The target is a tetratrico peptide repeat group 5 domain-containing protein from Gemmatimonadales, or one domain of it: MEAELRGNTDDHRLHGSLGIAYAGLGRKDDAVREAKLGVELMPVERNAFDGIYRVEDLARVYAMVGEHEAAIDQLDYLLSIPGQISVPLLRIDPTWDALSENPRFQALLAKYDQPSE

The starting design is a 63-residue minibinder: SKEKEEIMEAILFGLLLAIWQIIRALKEYNKKNGNKEILKRIFRLIRIAKEFADAYREVKEMN

A model of the two together, with the target as the first chain:
């Protein structure tokens, strides 16, 4: 199973979904490994449209498994580049409620909740 | 195998949860008189649900 999944290296979407699925199962190491593989298979440098979603998958996995600083690192990156992630979306998505008491997360929201161009 | 079945079950649960979140977001959208940020979240949830459905089919078809 894993060897067949890894041999399917062009299917970055599958690995992002597996990361989230493993996180839901409480399989933290498997979740992080798969979500990172999704990012590696479709780096934002290659294709920003698809790559952004793999980085978001990784951020979700980090938040789900309790790696809050790592989740915030990914969100900071996503907010710094053109994409469809935004502070209003972070405020209404319950995924990020686990980060709500983290001062670094609140600072991140304030940093990007500014009008620009 | 047992691992394949566990993975497929997890993906299916993820899909059903995403659908449930879409339903909840639709109810909130109606209650909030068409809030456009809630609408954006709904479209993103639809994408997430589609990716889970695609993942389920891919894993199901693996030998």
């Amino acid at each position: 199973m894993e060897a067949e999944l890894r041999g399917n290296t062009d299917d970055h979407r599958l690995h992002g979904s597996l990361g989230i699925a493993y996180a839901g199962l409480g399989r933290k190491d498997d979740a992080v490994r798969e979500a990172k593989l999704g990012v590696e298979l479709m780096p934002v440098e290659r294709n920003a449209f698809d790559g952004i979603y793999r980085v978001e998958d990784l951020a979700r996995v980090y938040a789900m498994v309790g790696e809050h600083e790592a989740a915030i690192d990914q969100l900071d990156y996503l907010l710094s580049i053109p994409g469809q992630i935004s502070v209003p979306l972070l405020r209404i998505d319950p995924t990020w409620d686990a980060l709500s008491e983290n001062p670094r997360f609140q600072a991140l929201l304030a940093k990007y909740d500014q009008p620009s161009e | 195998s047992k691992e394949k079945e566990e993975i497929m079950e997890a993906i299916l649960f993820g899909l059903l949860l995403a659908i449930w979140q879409i339903i909840r977001a639709l109810k909130e959208y109606n209650k909030k008189n068409g809030n456009k940020e809630i609408l954006k979240r709904i479209f993103r949830l639809i994408r997430i649900a589609k990716e889970f459905a695609d993942a389920y089919r891919e894993v199901k078809e693996m030998n």

The binder's first helix lies against target Leu18, Ala21, Tyr22 and Leu25, beside Arg27. Its second runs from target Pro88 and Ile92 to a charged area around Arg13, Arg54 and Glu56. All structures and outcomes here are computed predictions, not assay measurements. Each variant is made from, and compared with, the running best, initially the starting design. Replacements are always in the binder.

## Variant 1

Glu51 to Lys changes a residue that rests on target Arg13 and forms a salt bridge with Arg54. This is predicted to destabilize the complex greatly. No reliable pose emerges, plausibly because both arginines repel lysine.

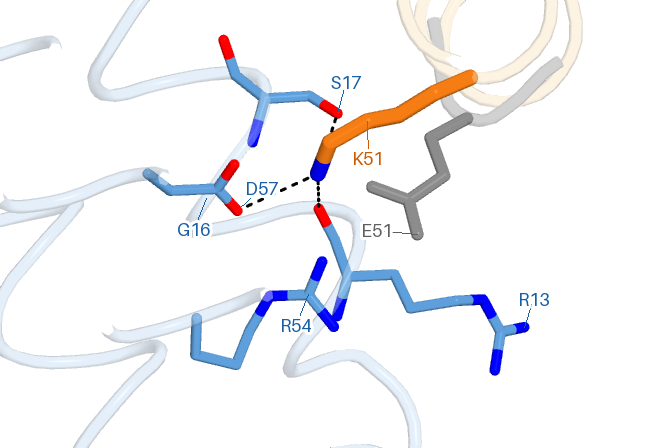
Glu51 (gray) to Lys (orange), with target residues including Arg13, Arg54 and Asp57 in blue. Only one of the repeated predictions is pictured each time, with dashes for its possible hydrogen bonds; the text goes by what most predictions agree on, which may be fewer bonds.

## Variant 2

Ile48 to Leu reshapes a side chain that grazes target Arg60. The replacement is predicted to stabilize the complex and is kept. Leucine brushes target Ile20, and binder Arg44 gains contact with target Gln84. Leucine's greater preference for helices may contribute.

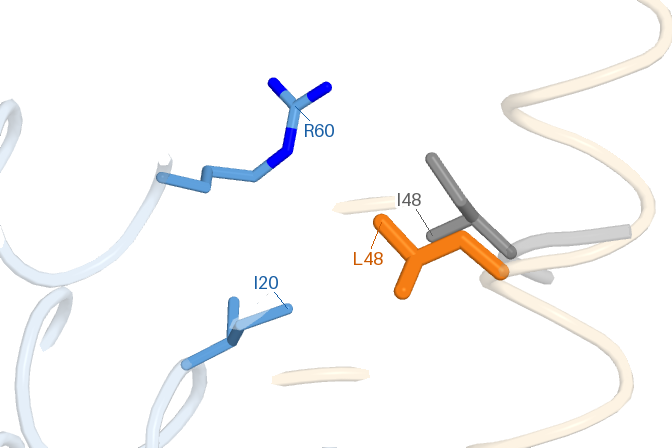
Ile48 to Leu, with target Ile20 and Arg60.

## Variant 3

Arg41 to Tyr replaces a residue touching target Ile92 and salt-bridged to Asp93. Predicted stability is about the same, so arginine stays. Tyrosine lies against both residues, suggesting that packing can make up for the lost charge pair.

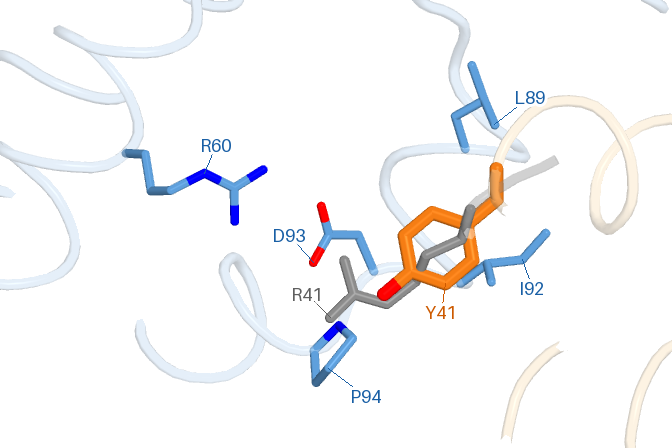
Arg41 to Tyr, with target Ile92, Asp93 and Pro94.

## Variant 4

This variant combines Ala10 to Phe, Ile11 to Lys, Phe13 to Lys and Glu58 to Lys. Ala10 sits on target Ala21 and Leu25, Ile11 grazes Leu18 and Ala21, Phe13 lacks a steady partner, and Glu58 lies near Asp10 and Asp11. Strong destabilization is predicted, with no dependable pose. Bulk at 10 or charge at 11 may disrupt the nonpolar contact.

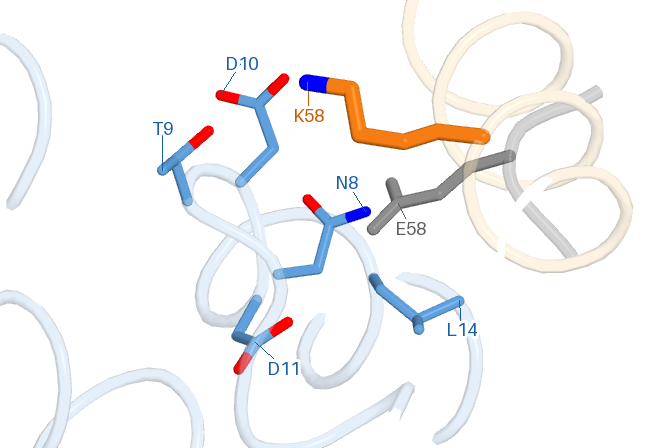
Glu58 to Lys, overlaid on the earlier pose, with target Asp10, Asp11 and Leu14.

## Variant 5

Asn63 to Ser alters the terminal residue, which has a backbone hydrogen bond to target Glu4. The modelled complex is about as stable, and asparagine remains. Serine makes no lasting contact, so that bond probably matters little.

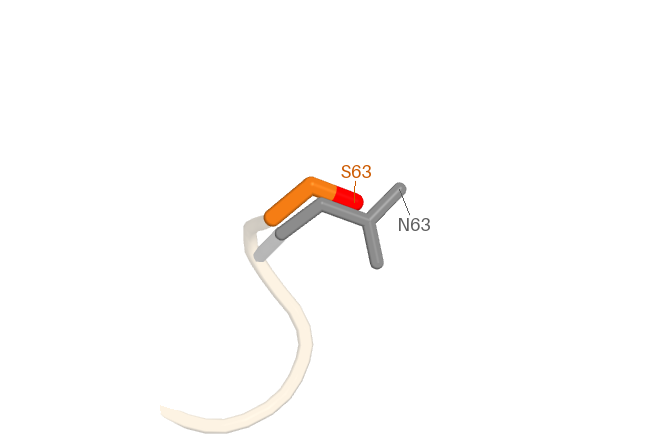
Asn63 to Ser, with the old binder overlaid on the new pose.

## Variant 6

Ile7 to Val comes with Gln21 to Leu, Lys40 to Glu and Arg47 to Lys. Ile7 skims target residues including Tyr22, Gln21 has no steady contact, Lys40 brushes Leu89, and Arg47 rests on Tyr53. The set is predicted to destabilize the complex severely. Val7 meets target Leu18 and Glu40 meets Leu89, but Lys47 loses Tyr53, one possible cause.

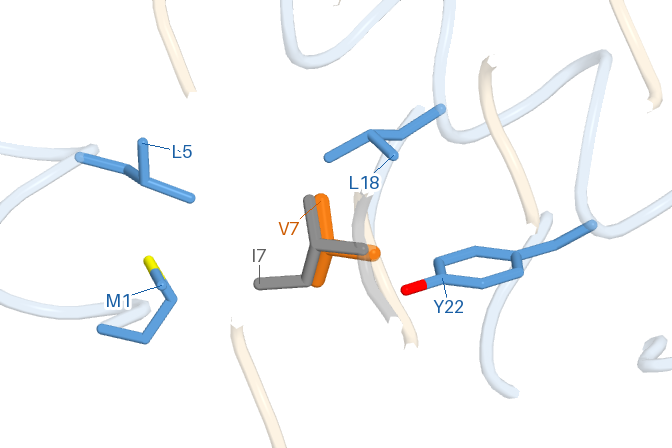
Ile7 to Val, with target Met1, Leu5, Leu18 and Tyr22.

## Variant 7

The replacements are Ile11 to Leu, Phe13 to Tyr, Gln21 to Lys and Arg44 to Trp. Of the old residues, only Arg44 is firmly engaged, pairing with target Glu56 and touching Gln84 and Leu89. The prediction is a much less stable complex. Leu11 and Tyr13 gain contacts, while Trp44 hydrogen-bonds to target Glu56 and leans on Arg60. Losing the salt bridge may outweigh these gains.

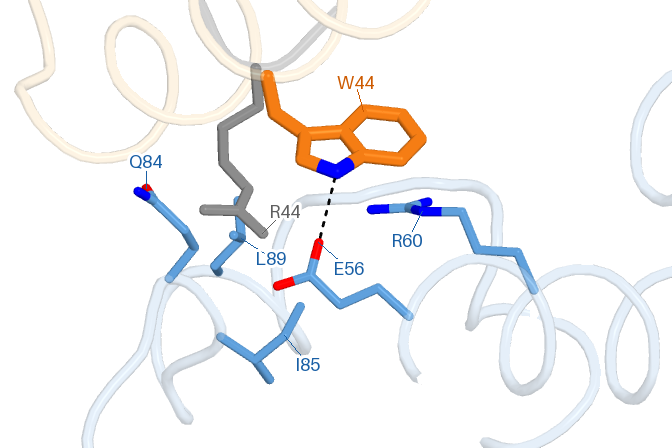
Arg44 to Trp, with target Glu56, Arg60, Gln84 and Leu89.

## Variant 8

Ile11 to Leu is now made alone, where isoleucine grazes target Leu18 and Ala21. It is predicted to stabilize the complex and joins the running best. Leucine settles against target Leu14, Ser17 and Leu18, apparently fitting better because it branches farther from the backbone. Variant 7's loss therefore probably involves its other replacements.

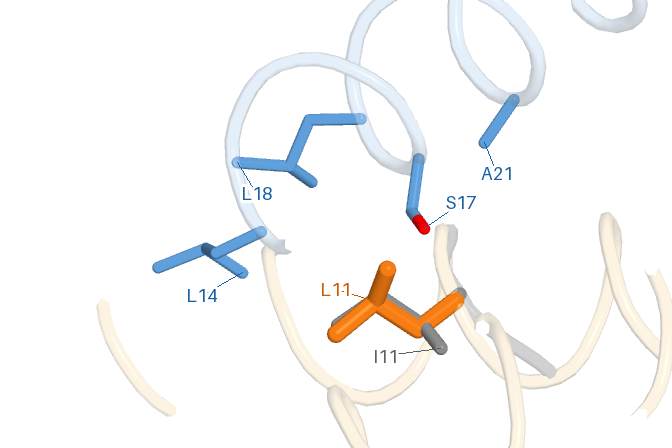
Ile11 to Leu, with target Leu14, Ser17, Leu18 and Ala21.

## Variant 9

Leu11 to Asn accompanies Glu37 to Leu, Glu51 to Arg and Phe52 to Met. Leu11 holds the contacts just described, Glu37 touches target Pro88, Glu51 pairs with Arg54, and Phe52 covers Ser17, Ile20 and Ala21. Together, the replacements are predicted to destabilize the complex sharply. The pose shifts, and Arg51 pairs with target Asp57 but lies near Arg54. That repulsion and thinner packing at 11, 37 and 52 could all contribute.

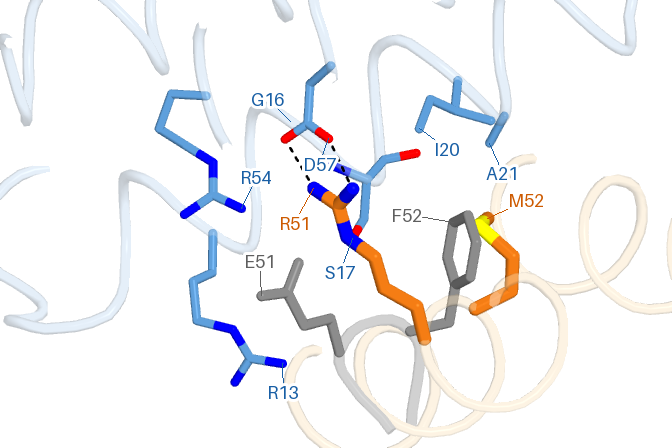
Glu51 to Arg and Phe52 to Met, with target Ser17, Ile20, Arg54 and Asp57.

## Variant 10

Phe13 to Leu, Ile38 to Leu, Leu48 to Gln and Ala55 to Gln come together. Phe13 now rests on target Gly24 and Leu25, Ile38 skims Ile92, Leu48 brushes Ile20, and Ala55 meets Leu14. Computed stability falls steeply. Gln55 hydrogen-bonds to target Ser17 and the Arg13 backbone, but binder Glu51 loses its salt bridge and Leu11 and Arg44 lose some packing. The new bonds seemingly cannot repay those losses.

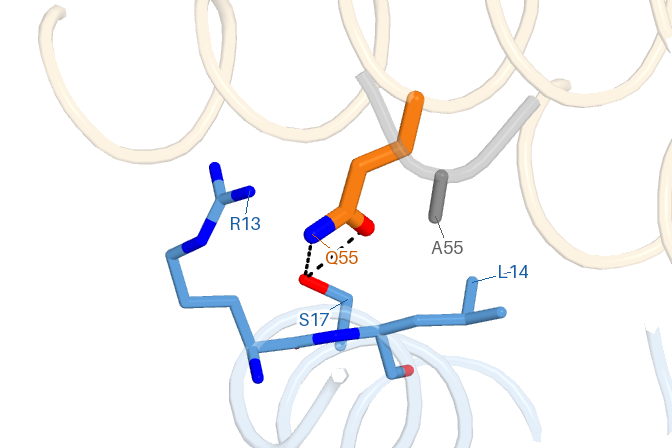
Ala55 to Gln, with target Arg13, Leu14 and Ser17.

## Variant 11

Here the replacements are Gly14 to Glu, Glu37 to Tyr, Phe52 to Leu and Glu58 to Thr. Gly14 grazes target Ala21, Glu37 touches Pro88, Phe52 covers Ser17, Ile20 and Ala21, and Glu58 abuts Asp10. The combination is predicted to stabilize the complex, and all four carry forward. Glu14 reaches target Ile20, Tyr37 lies on Pro88, Leu52 retains Ser17, and Thr58 meets Leu14. Replacing a helical glycine, setting a ring against proline and relieving repulsion between acids may each help, but none is tested alone.

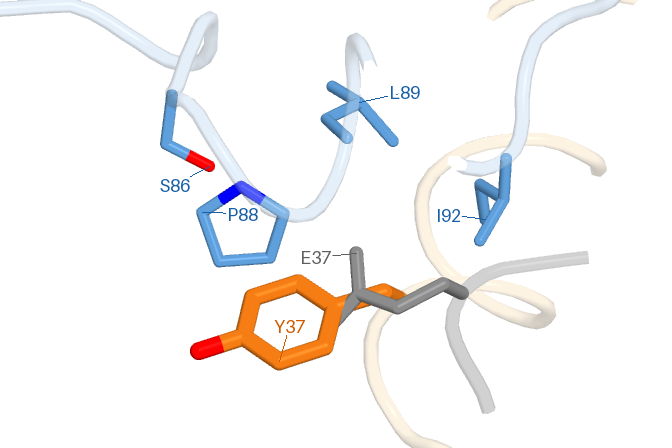
Glu37 to Tyr, with target Pro88, Leu89 and Ile92.

## Variant 12

Lys40 to Leu removes a charge that lightly contacts target Leu89. Predicted stability hardly moves, and lysine stays. Leucine only skims target Gln84 and Leu89, suggesting a peripheral position.

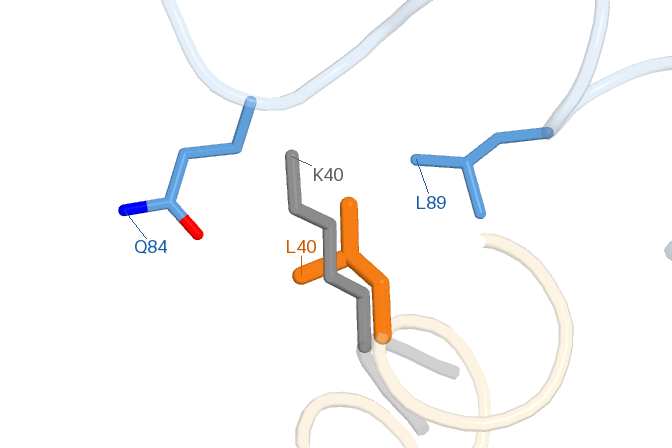
Lys40 to Leu, with target Gln84 and Leu89.

## Variant 13

Ile7 to Phe enlarges a side chain resting on target Tyr22. This is predicted to destabilize the complex greatly. No trustworthy pose results, though the ring may simply be too large for the space.

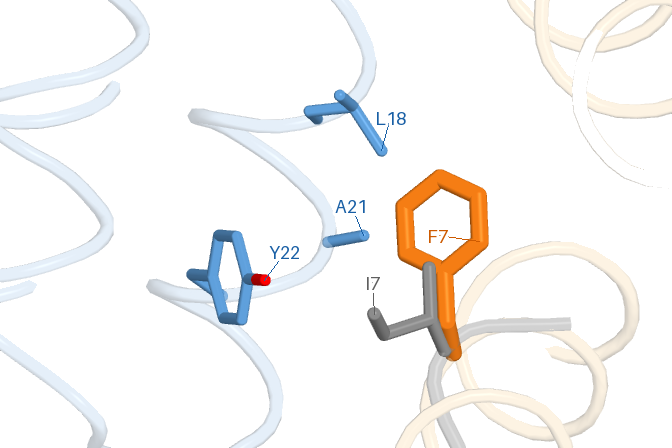
Ile7 to Phe, overlaid on the earlier pose, with target Leu18, Ala21 and Tyr22.

## Variant 14

This variant carries Glu3 to Lys, Leu11 to Phe, Arg41 to Tyr and Leu52 to Phe. Glu3 pairs with target Arg27, Arg41 pairs with Asp93, and both leucines touch Ser17. A large destabilization is predicted, leaving the pose uncertain. Since Tyr41 and Phe52 are tolerated in earlier designs, charge reversal at 3 and crowding at 11 are likelier causes.

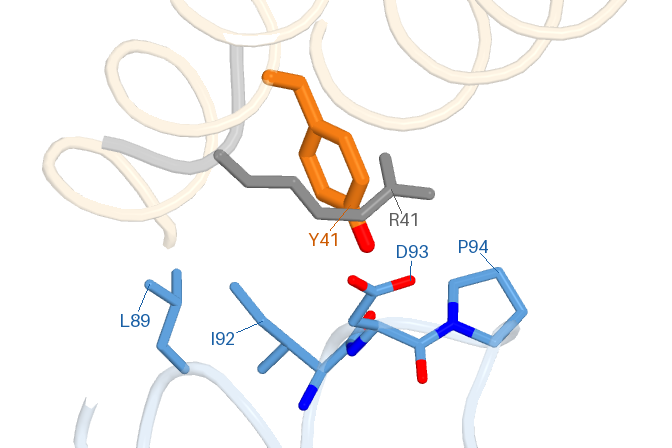
Arg41 to Tyr, overlaid on the earlier pose, with target Ile92, Asp93 and Pro94.

## Variant 15

Val59 to Ile extends a residue grazing target Leu14 and Leu18. The complex is expected to be about equally stable, so valine remains. Isoleucine contacts both leucines more fully, and it is unclear why this brings no gain.

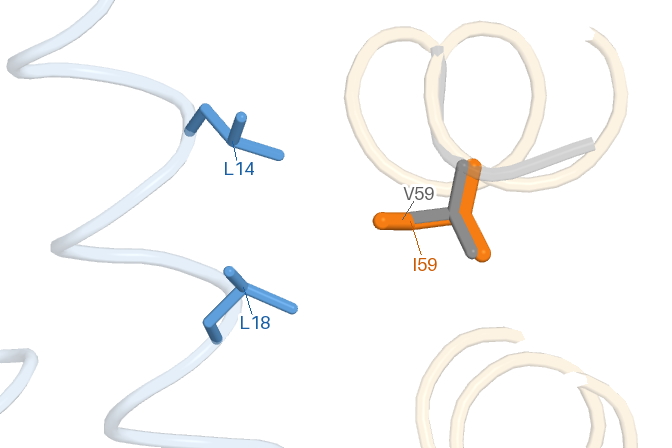
Val59 to Ile, with target Leu14 and Leu18.

## Variant 16

Arg41 to Tyr recurs alone, with arginine now touching target Ile92, Asp93 and Pro94. It is predicted to leave stability essentially unchanged and is not kept. Tyrosine retains target Ile92 and Asp93, again suggesting that the salt bridge is dispensable.

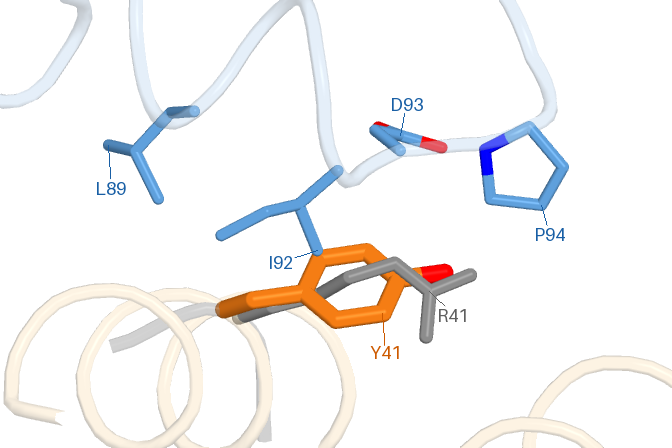
Arg41 to Tyr, with target Leu89, Ile92, Asp93 and Pro94.

## Variant 17

Leu52 to Met changes a residue lying against target Ser17. Little difference in stability is predicted, and leucine stays. Methionine also reaches target Ile20, a gain perhaps offset by the cost of ordering its flexible chain.

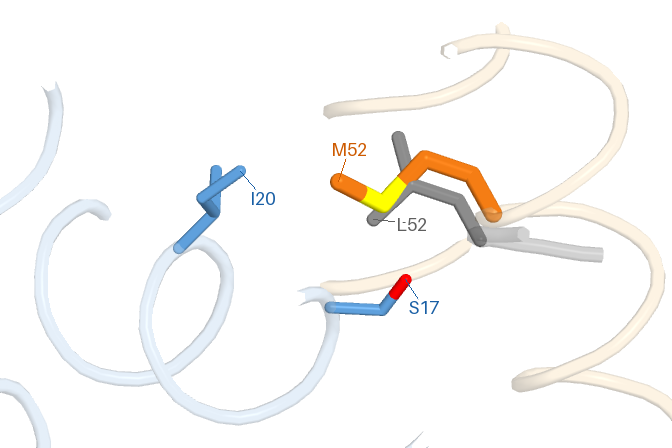
Leu52 to Met, with target Ser17 and Ile20.

## Variant 18

Glu6 to Tyr joins Ile38 to Lys, Glu51 to Asn and Leu52 to Ala. Glu6 pairs with target Arg27, Ile38 skims Ile92, Glu51 pairs with Arg54, and Leu52 touches Ser17. The variant is predicted to destabilize the complex. Asn51 hydrogen-bonds to target Arg13, but both salt bridges disappear and Ala52 scarcely reaches Ser17, which may together explain the decline.

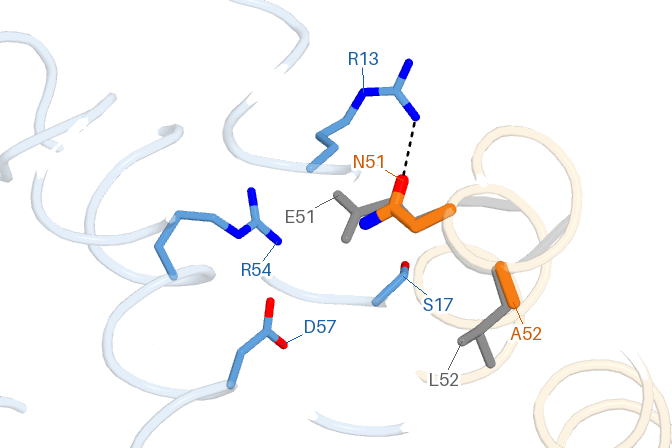
Glu51 to Asn and Leu52 to Ala, with target Arg13, Ser17, Arg54 and Asp57.

## What the predictions favor

The best design overall is: SKEKEEIMEALLFELLLAIWQIIRALKEYNKKNGNKYILKRIFRLIRLAKELADAYRTVKEMN

It carries Ile11 to Leu, Gly14 to Glu, Glu37 to Tyr, Ile48 to Leu, Phe52 to Leu and Glu58 to Thr. Its complex is predicted to be far more stable than the starting one, with a confidently modelled interface.

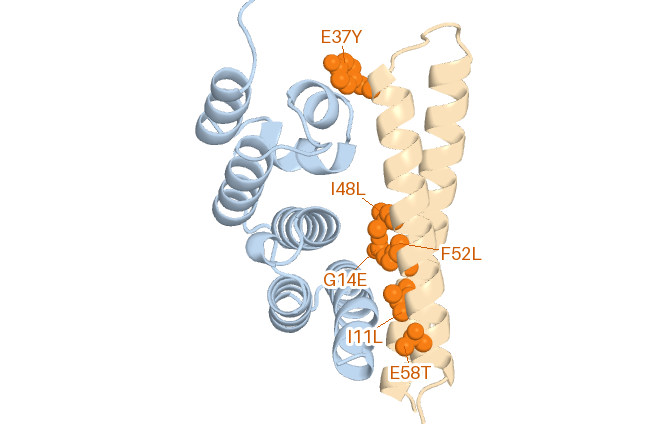
The final complex, with the target pale blue, the binder pale orange and replaced side chains as orange spheres.

On the binder's first helix, the predictions favor modest aliphatic side chains: Ile7, Ala10 and Leu11 against the target surface from Ser17 to Leu25. On the second, they favor leucine at 48 and accept leucine or methionine at 52 and arginine or tyrosine at 41. Glu14, Tyr37, Leu52 and Thr58 are supported as a group.

Around this packing, the favored design matches charges: binder Glu3 and Glu6 with target Arg27, Arg44 with target Glu56, Arg47 with target Asp50, Glu51 with target Arg54, and Asp54 with target Arg13. The clearest things to avoid are a positive charge at 51 and an aromatic ring at 7. Combined replacements also caution, less directly, against bulk at 10, polar or aromatic residues at 11, and trading salt bridges for hydrogen bonds.